# Nanobody recognition of a bacterial YdhG-like protein

The target is a bacterial protein containing a YdhG-like domain, and the sequence shown may be just one domain of it. The site combines strand residues, neighbouring loops rich in aromatic side chains, and the ends of the chain. The binder is a 117-residue nanobody.

Target sequence: MRPKPPKTPDDYVELQQGWVRHYVEYLREHVQAAAAVTETLMWGHLVYLSDGPVLLIRAEGKRVLFAFWRGKRLQEVAPTLRPVGNYEMATIEIHEGQLPSPAVIESLVSRAVLLNKQLGNPQDVS

Starting nanobody: QVQLAESGGGLVQPGGSLRLSCSASGGTGDIEYMGWYRQAPGKQRELVASISLIYDDDTNYADSVKGRFTISRDNVEKRVYLEMNNLKPEDTAVYYCNAFKGLSHYWGQGTQVTVSS

The predicted pose of the binder on its target:
């Protein structure tokens, strides 16, 4: 039987266990502290919006994905960002013991929010 | 990679109906969501409707289309449909099929929907 998707960000976090839950809670706190973003669920994951999507947090059983829609432009801030897909998205794969510092999170988030303000919604591809 | 092909756009009068179709090919087994976005000239691309390919009863609609548009899926054929009823001039836009897989969005080339008298 396939479980139903969580309906709220709090429900999403409550489904996580162990170090994964701790890491998601930590990222969630520091992302929201870094900038005025709207936290929601989209595509089954935590998504943060400011003039379109900025980043997502995806919990998997053995890793947490911290992905930015314009992450290719943020690689100088966090060289661990790895490009995914055909556009500007890049992700940090977080394994146990590899939690980014609050300063790195703040820099990534504030830069990503500014990029959306300057360039518009990253989903406006063409 | 995932490739998306849209069809069904066109010119209709206000109050009319259209049905959009999108087929997915190439590595489609891990697609988590499919849906429709639209973009009118000078506006940002916006979500119209989305549907999960992995969860039952997981659909989302923009407020502006609720009650008029219906998204549906055919998991066997890897297709999604958008039935658009009671169309209004503000629905005029290029409609893009979208698939979400592996933290990435994949887009079709778009199909024009024009609602004009």
């Amino acid at each position: 039987m396939r479980p139903k998707p969580p309906k709220t960000p709090d429900d999403y976090v409550e489904l996580q266990q162990g170090w994964v839950r701790h890491y998601v809670e930590y990222l969630r706190e520091h992302v929201q502290a870094a900038a005025a973003v709207t936290e929601t669920l989209m595509w089954g994951h935590l998504v943060y919006l400011s003039d379109g999507p900025v980043l997502l947090i995806r919990a998997e059983g053995k890793r947490v994905l911290f992905a930015f829609w314009r992450g290719k432009r943020l690689q100088e801030v966090a060289p661990t960002l790895r490009p995914v897909g055909n556009y500007e998205m890049a992700t940090i794969e977080i394994h146990e013991g590899q939690l980014p510092s609050p300063a790195v999170i703040e820099s990534l988030v504030s830069r990503a929010v500014l990029l959306n303000k300057q360039l518009g919604n990253p989903q406006d591809v063409s | 990679q995932v490739q998306l092909a849209e069809s069904g756009g066109g010119l209709v009068q206000p109050g009319g109906s259209l049905r959009l179709s999108c087929s997915a090919s190439g590595g489609t087994g891990d697609i988590e969501y499919m849906g429709w976005y639209r973009q009118a000239p000078g506006k940002q691309r916006e979500l119209v409707a989305s549907i999960s390919l992995i969860y039952d009863d997981d659909t989302n609609y923009a407020d502006s289309v609720k009650g008029r548009f219906t998204i549906s899926r055919d998991n066997v054929e890897k297709r999604v449909y958008l039935e658009m009823n009671n169309l209004k001039p503000e629905d005029t836009a290029v409609y893009y099929c979208n698939a979400f897989k592996g933290l990435s969005h994949y887009w079709g080339q778009g199909t024009q929907v024009t609602v004009s008298s």

All structures and binding outcomes here come from computation, not measurement. Numbering is sequential along each chain and follows no antibody scheme.

In the starting model, the nanobody's CDR3 lies against the target's Trp43, His45, Leu56 and Trp69. Glu32 in CDR1 forms a salt bridge with target Arg58, while CDR2 meets the target's N-terminus and the framework meets its C-terminus. Each mutant is made from, and compared with, the best design so far.

## 1. p.Tyr33Phe

This CDR1 mutant is predicted to bind worse than the starting design. Tyr33 rests against target Trp43, but with phenylalanine the complex cannot be modelled reliably. Only a hydroxyl is removed, which suggests that a polar group is useful on this ring.

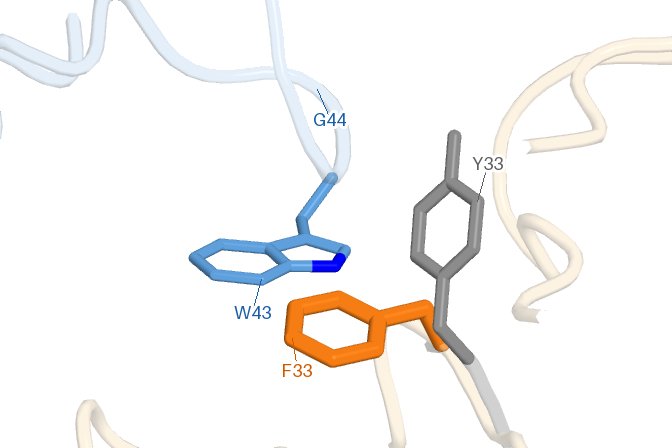
The p.Tyr33Phe replacement beside target Trp43 and Gly44, with the old side chain gray, the new one orange and target residues blue. Only one of the repeated predictions is pictured each time, with dashes for its possible hydrogen bonds; only those that persist from model to model count as bonds in the text.

## 2. p.Ile54Pro/p.Leu103Gln

The double mutant underperforms in silico and yields no dependable binding geometry. In the starting design, the backbone of Ile54 in CDR2 hydrogen-bonds to target Arg2, and Leu103 in CDR3 contacts target Leu56, Arg58 and Leu65. Proline constrains the backbone, while glutamine brings a polar amide to a largely greasy patch. Either could be responsible.

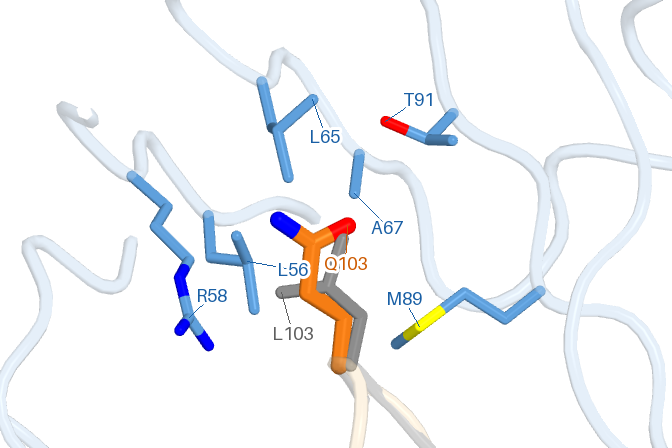
The p.Leu103Gln replacement, overlaid on the earlier design's pose, with target Leu56, Arg58, Leu65, Ala67, Met89 and Thr91.

## 3. p.Phe100Tyr

Predicted affinity rises sharply, making this the best design so far. The CDR3 ring keeps its contacts with target Trp43 and His45 and now also hydrogen-bonds to His45. Elsewhere, nanobody Ile54 and Asp56 pair backbone to backbone with target Arg2, while Ser104 loses its bond to target Gly85. The gain may reflect this wider settling as much as the added hydroxyl.

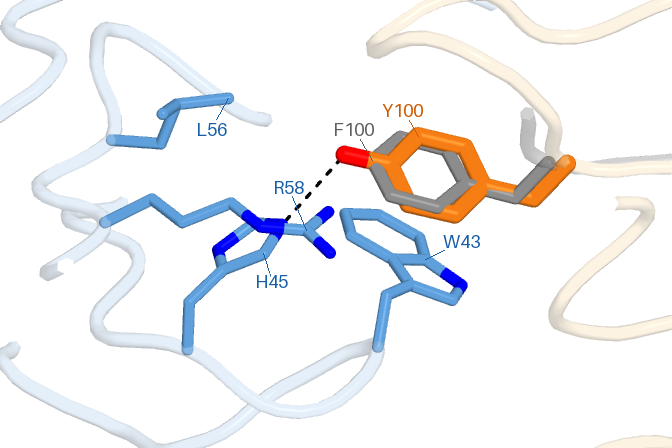
The p.Phe100Tyr replacement with target Trp43, His45, Leu56 and Arg58.

## 4. p.Asp56Glu/p.Tyr100Leu

Predicted affinity holds about level, and neither replacement is kept. In CDR2, Glu56 preserves the aspartate's contact with target Met1 and its backbone bond to Arg2. Leu100 still touches target Trp43 but gives up His45, while nanobody Ser104 regains its bond to target Gly85. The tyrosine's hydrogen bond appears dispensable, at least in this combination.

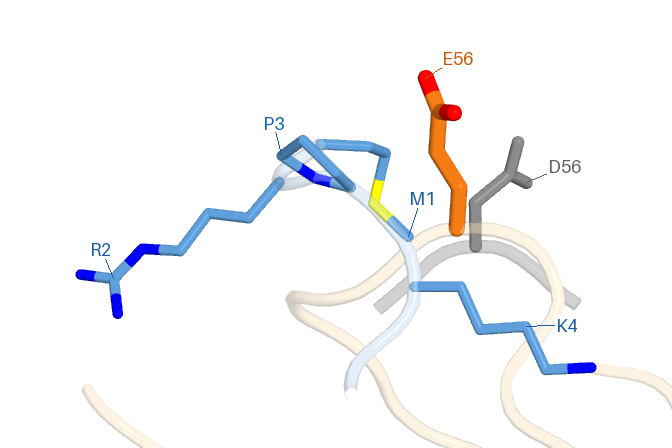
The p.Asp56Glu replacement with target Met1, Arg2, Pro3 and Lys4.

## 5. p.His105Val

This mutant is predicted to bind much worse. His105 in CDR3 leans on target Trp43 and hydrogen-bonds to Gln123, whereas valine leaves the nanobody without a credible placement. A short, branched side chain probably cannot stand in for the flat ring.

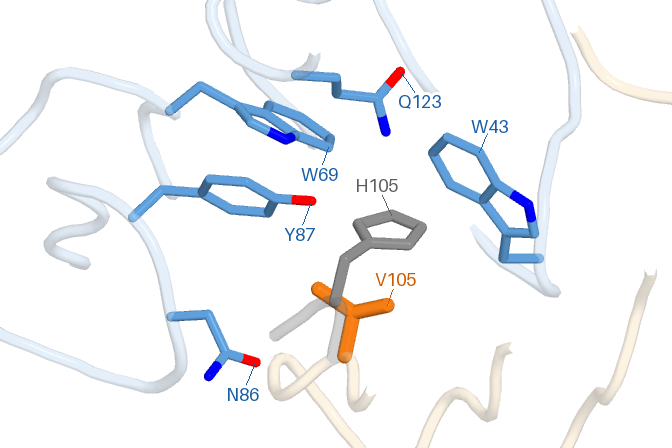
The p.His105Val replacement with target Trp43, Trp69, Asn86, Tyr87 and Gln123.

## 6. p.His105Phe

The mutant outperforms in silico and becomes the best design so far. Phe105 gives up the histidine's bond to target Gln123 but nestles among Trp43, Trp69, Tyr87 and Met89, with its backbone bonded to Asn86. A nonpolar ring plausibly suits this aromatic pocket better than an imidazole.

The nanobody also shifts. Its framework Tyr37 now touches target Met42 and hydrogen-bonds to Trp43, and its Tyr33 trades a hydrogen bond to the target's Gly44 backbone for simple contact. Nanobody Arg45 and Ile54 lose backbone bonds to target Asp124 and Arg2, respectively.

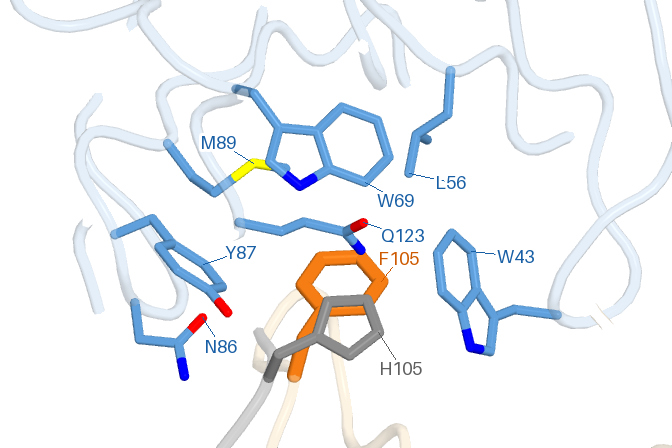
The p.His105Phe replacement with target Trp43, Leu56, Trp69, Asn86, Tyr87, Met89 and Gln123.

## 7. p.Leu103Ser

Predicted affinity falls steeply. Leu103 sits against target Leu56, Ala67, Val84 and Thr91, a patch that serine only grazes. Nanobody Gln44 and Thr59 also lose hydrogen bonds to target Asn121 and Lys7. The likely cost is leaving a hydrophobic hollow unfilled.

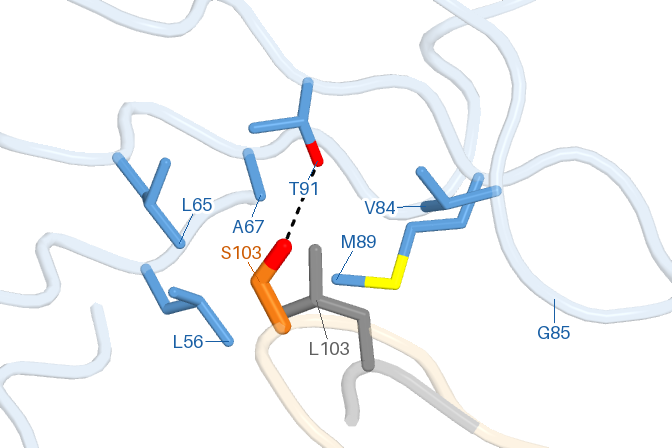
The p.Leu103Ser replacement with target Leu56, Leu65, Ala67, Val84, Gly85, Met89 and Thr91.

## 8. p.Tyr100Ser

This mutant performs about the same in silico and is set aside. Tyr100 now hydrogen-bonds to both His45 and Arg58 of the target, yet serine retains only the contact with Trp43. Nanobody Tyr37 also loses its hold on Trp43. New contacts from Phe105 to target Leu56 and from Trp107 to target Gln123 may compensate. The tyrosine is not essential here, despite its earlier advantage over phenylalanine.

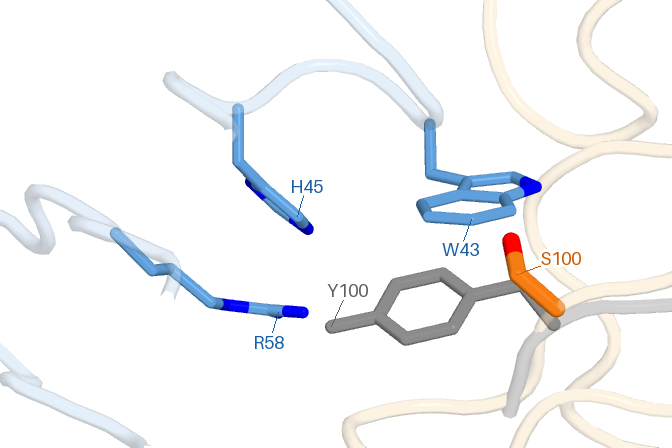
The p.Tyr100Ser replacement with target Trp43, His45 and Arg58.

## 9. p.Gly29Phe/p.Tyr55Arg

The pair is predicted to bind better, and both replacements enter the best design so far. In CDR2, Tyr55 lay against target Arg2, whereas Arg55 hydrogen-bonds to the backbone of Pro3, a natural role for a long hydrogen-bond donor. Position 29 in CDR1 has no persistent target contact as either residue, although replacing glycine could stiffen the loop. Neither replacement can be credited alone.

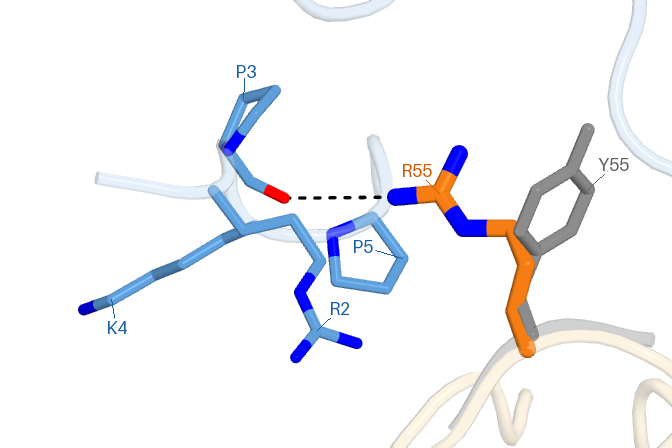
The p.Tyr55Arg replacement with target Arg2, Pro3, Lys4 and Pro5.

## 10. p.Tyr33Trp

Predicted affinity is essentially unchanged, so tyrosine stays. Trp33 maintains the contacts with target Trp43 and Gly44 and adds a hydrogen bond to the Trp43 backbone. Tyrosine and tryptophan both carry a donor that phenylalanine lacks, which may explain the pattern, though phenylalanine was tried in an earlier design.

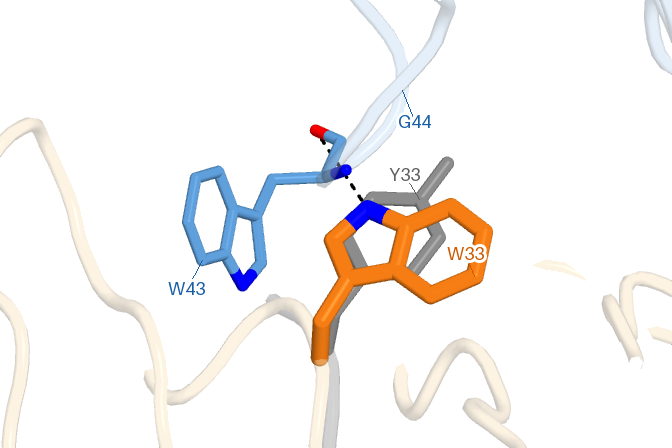
The p.Tyr33Trp replacement with target Trp43 and Gly44.

## 11. p.Phe105Ala

The mutant underperforms badly in silico, and no trustworthy complex emerges. A methyl group cannot span the space that Phe105 fills among target Trp43, Trp69, Tyr87 and Met89. This supports a role for the ring as an anchor.

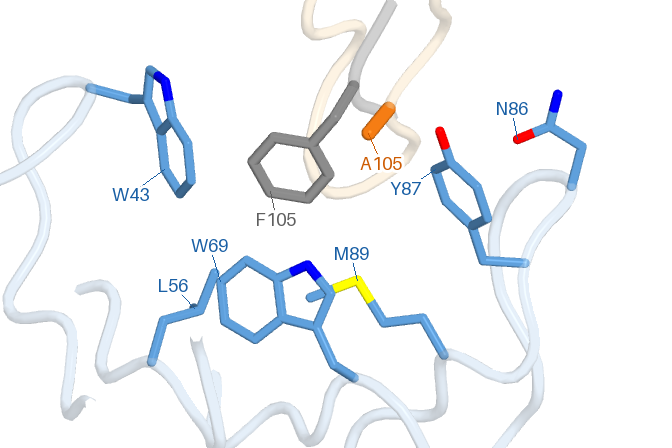
The p.Phe105Ala replacement with target Trp43, Leu56, Trp69, Asn86, Tyr87 and Met89.

## 12. p.Asp58Leu

Predicted affinity falls with this CDR2 replacement. Leucine touches target Pro5 just as aspartate does. In the framework, Trp107 loses its hydrogen bond to target Tyr87, while Gln39 gains one to target Asp124. The local contacts do not explain the decline, but the aspartate's charge may suit the target's basic N-terminus.

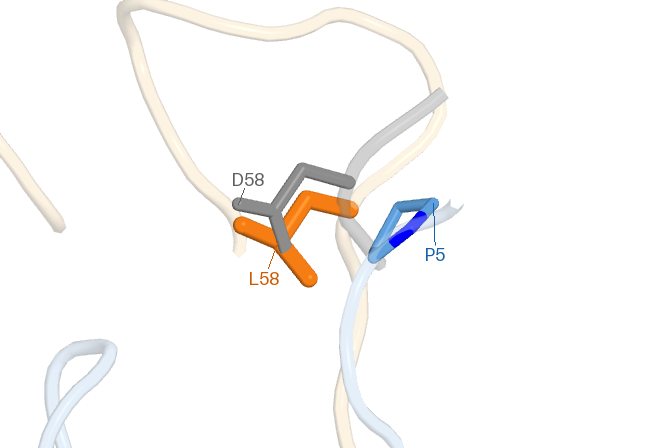
The p.Asp58Leu replacement beside target Pro5.

## 13. p.Asn98Arg/p.Tyr100Arg

This CDR3 double mutant is predicted to bind far worse, and its position on the target is uncertain. It removes Asn98, which hydrogen-bonds to target Trp43, and Tyr100, which bonds to target His45 and Arg58. Crowding or repulsion from Arg58 is plausible, but the effects of the two arginines cannot be separated.

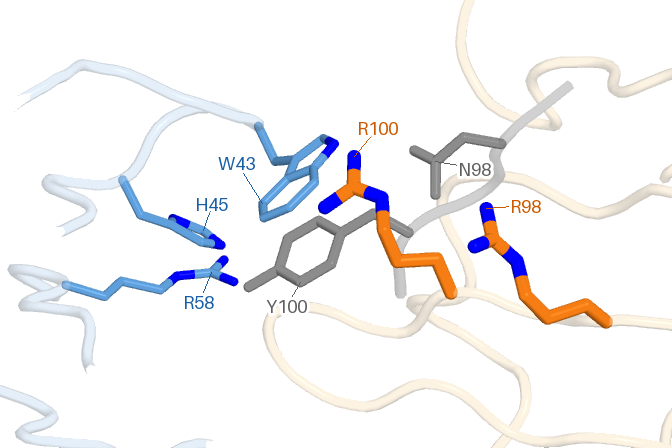
The p.Asn98Arg/p.Tyr100Arg replacements with target Trp43, His45 and Arg58.

## 14. p.Asp58Val

The mutant underperforms in silico. As with leucine, contact with target Pro5 persists and nanobody Trp107 loses its bond to target Tyr87. Both nonpolar side chains fall short of aspartate, hinting that charge or polarity matters here.

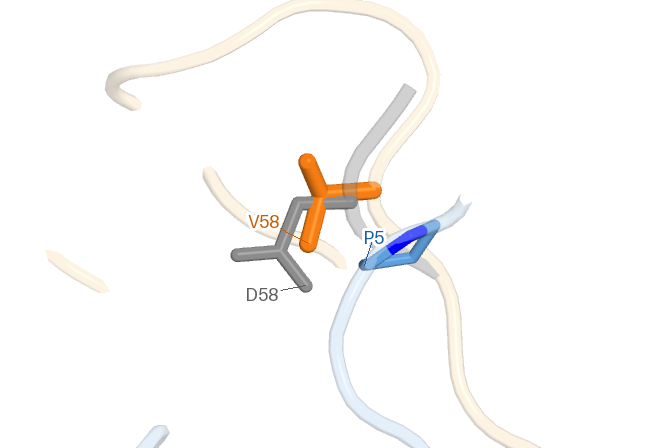
The p.Asp58Val replacement beside target Pro5.

## 15. p.Phe105Val

Predicted affinity falls markedly. Val105 keeps the backbone bond to target Asn86 and still touches Trp43, but no longer reaches Trp69, Tyr87 or Met89. Nanobody Tyr37 and Gln44 also lose contacts. Hydrophobicity alone seems insufficient without the size and shape of a ring.

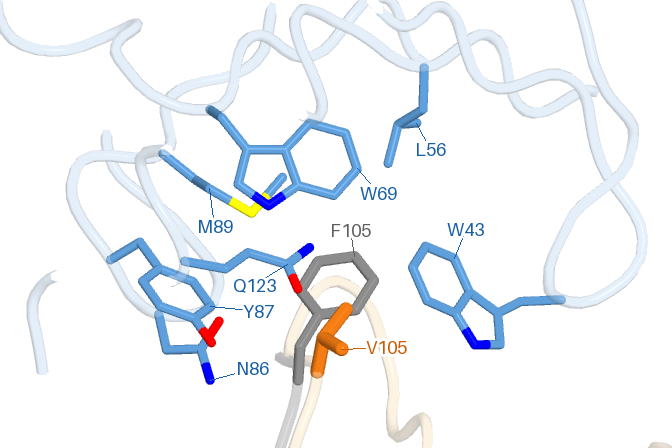
The p.Phe105Val replacement with target Trp43, Leu56, Trp69, Asn86, Tyr87, Met89 and Gln123.

## 16. p.Tyr106Phe

The mutant is predicted to bind about equally well and is not adopted. Either ring at this CDR3 position merely brushes target Asn86, so the hydroxyl probably contributes little.

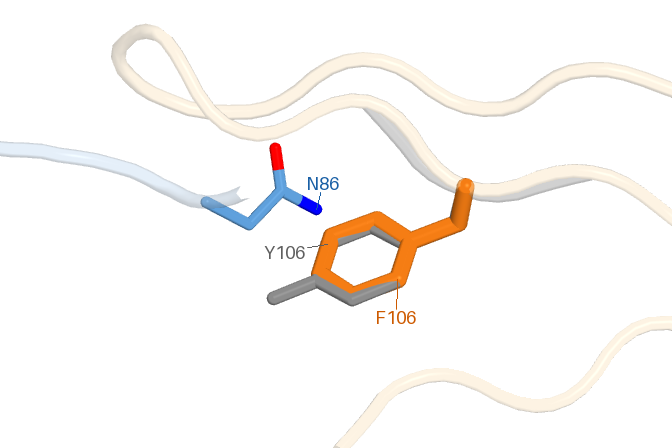
The p.Tyr106Phe replacement beside target Asn86.

## 17. p.Asp58Met/p.Tyr100His

This pair underperforms severely in silico and cannot be placed with confidence. Methionine removes the acid beside target Pro5, and histidine replaces the tyrosine bonded to target His45 and Arg58. The other nonpolar replacements at position 58 make methionine a suspect, but histidine may contribute too.

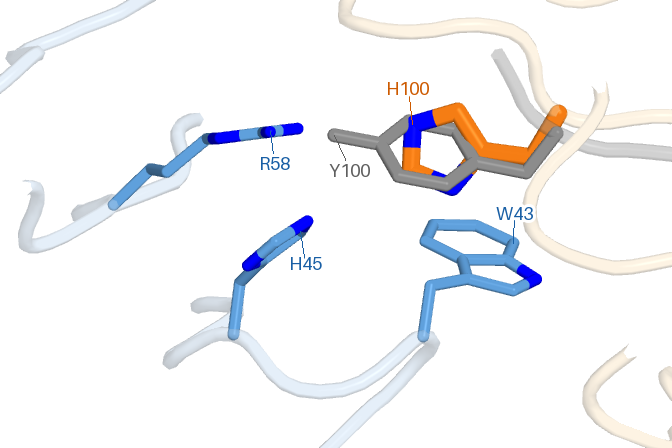
The p.Tyr100His replacement with target Trp43, His45 and Arg58.

## The resulting design

The best design overall comes from mutant 9 and carries p.Gly29Phe/p.Tyr55Arg/p.Phe100Tyr/p.His105Phe. It is predicted to bind far better than the starting nanobody, with moderate confidence in the modelled interface.

Final nanobody: QVQLAESGGGLVQPGGSLRLSCSASGGTFDIEYMGWYRQAPGKQRELVASISLIRDDDTNYADSVKGRFTISRDNVEKRVYLEMNNLKPEDTAVYYCNAYKGLSFYWGQGTQVTVSS

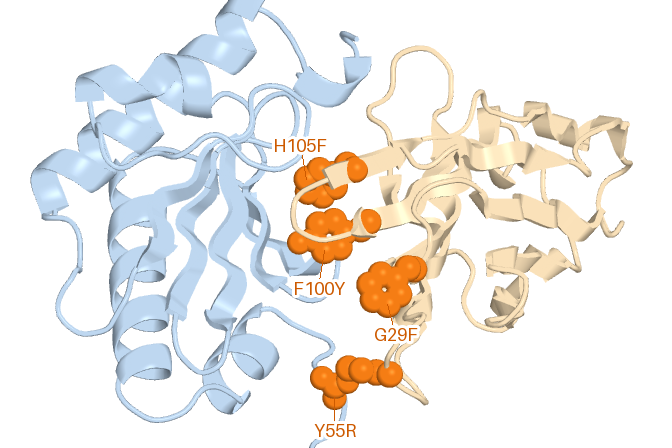
The final complex, with the target pale blue, the nanobody pale orange and side chains that differ from the start as orange spheres.

## What this target wants from a binder

The predictions favor two hydrophobic anchors in CDR3. Position 105 needs a ring, with phenylalanine the best of those tried, to fill the target's pocket of Trp43, Trp69, Tyr87 and Met89. Position 103 favors leucine against target Leu56, Val84 and Thr91. Shrinking either anchor is the clearest thing to avoid.

Around target Trp43, the models favor an aromatic hydrogen-bond donor at nanobody position 33, with Tyr37 and Asn98 supplying further bonds. At position 100, tyrosine is preferred to phenylalanine, yet serine is tolerated, as is leucine alongside Glu56. Arginine and histidine there appear only in poorly performing pairs and warrant caution.

Toward the target's N-terminus, the predictions favor Arg55, tested only together with Phe29, and keeping Asp58 over a nonpolar side chain. Across the site, they reward filling the hydrophobic pockets more consistently than adding hydrogen bonds.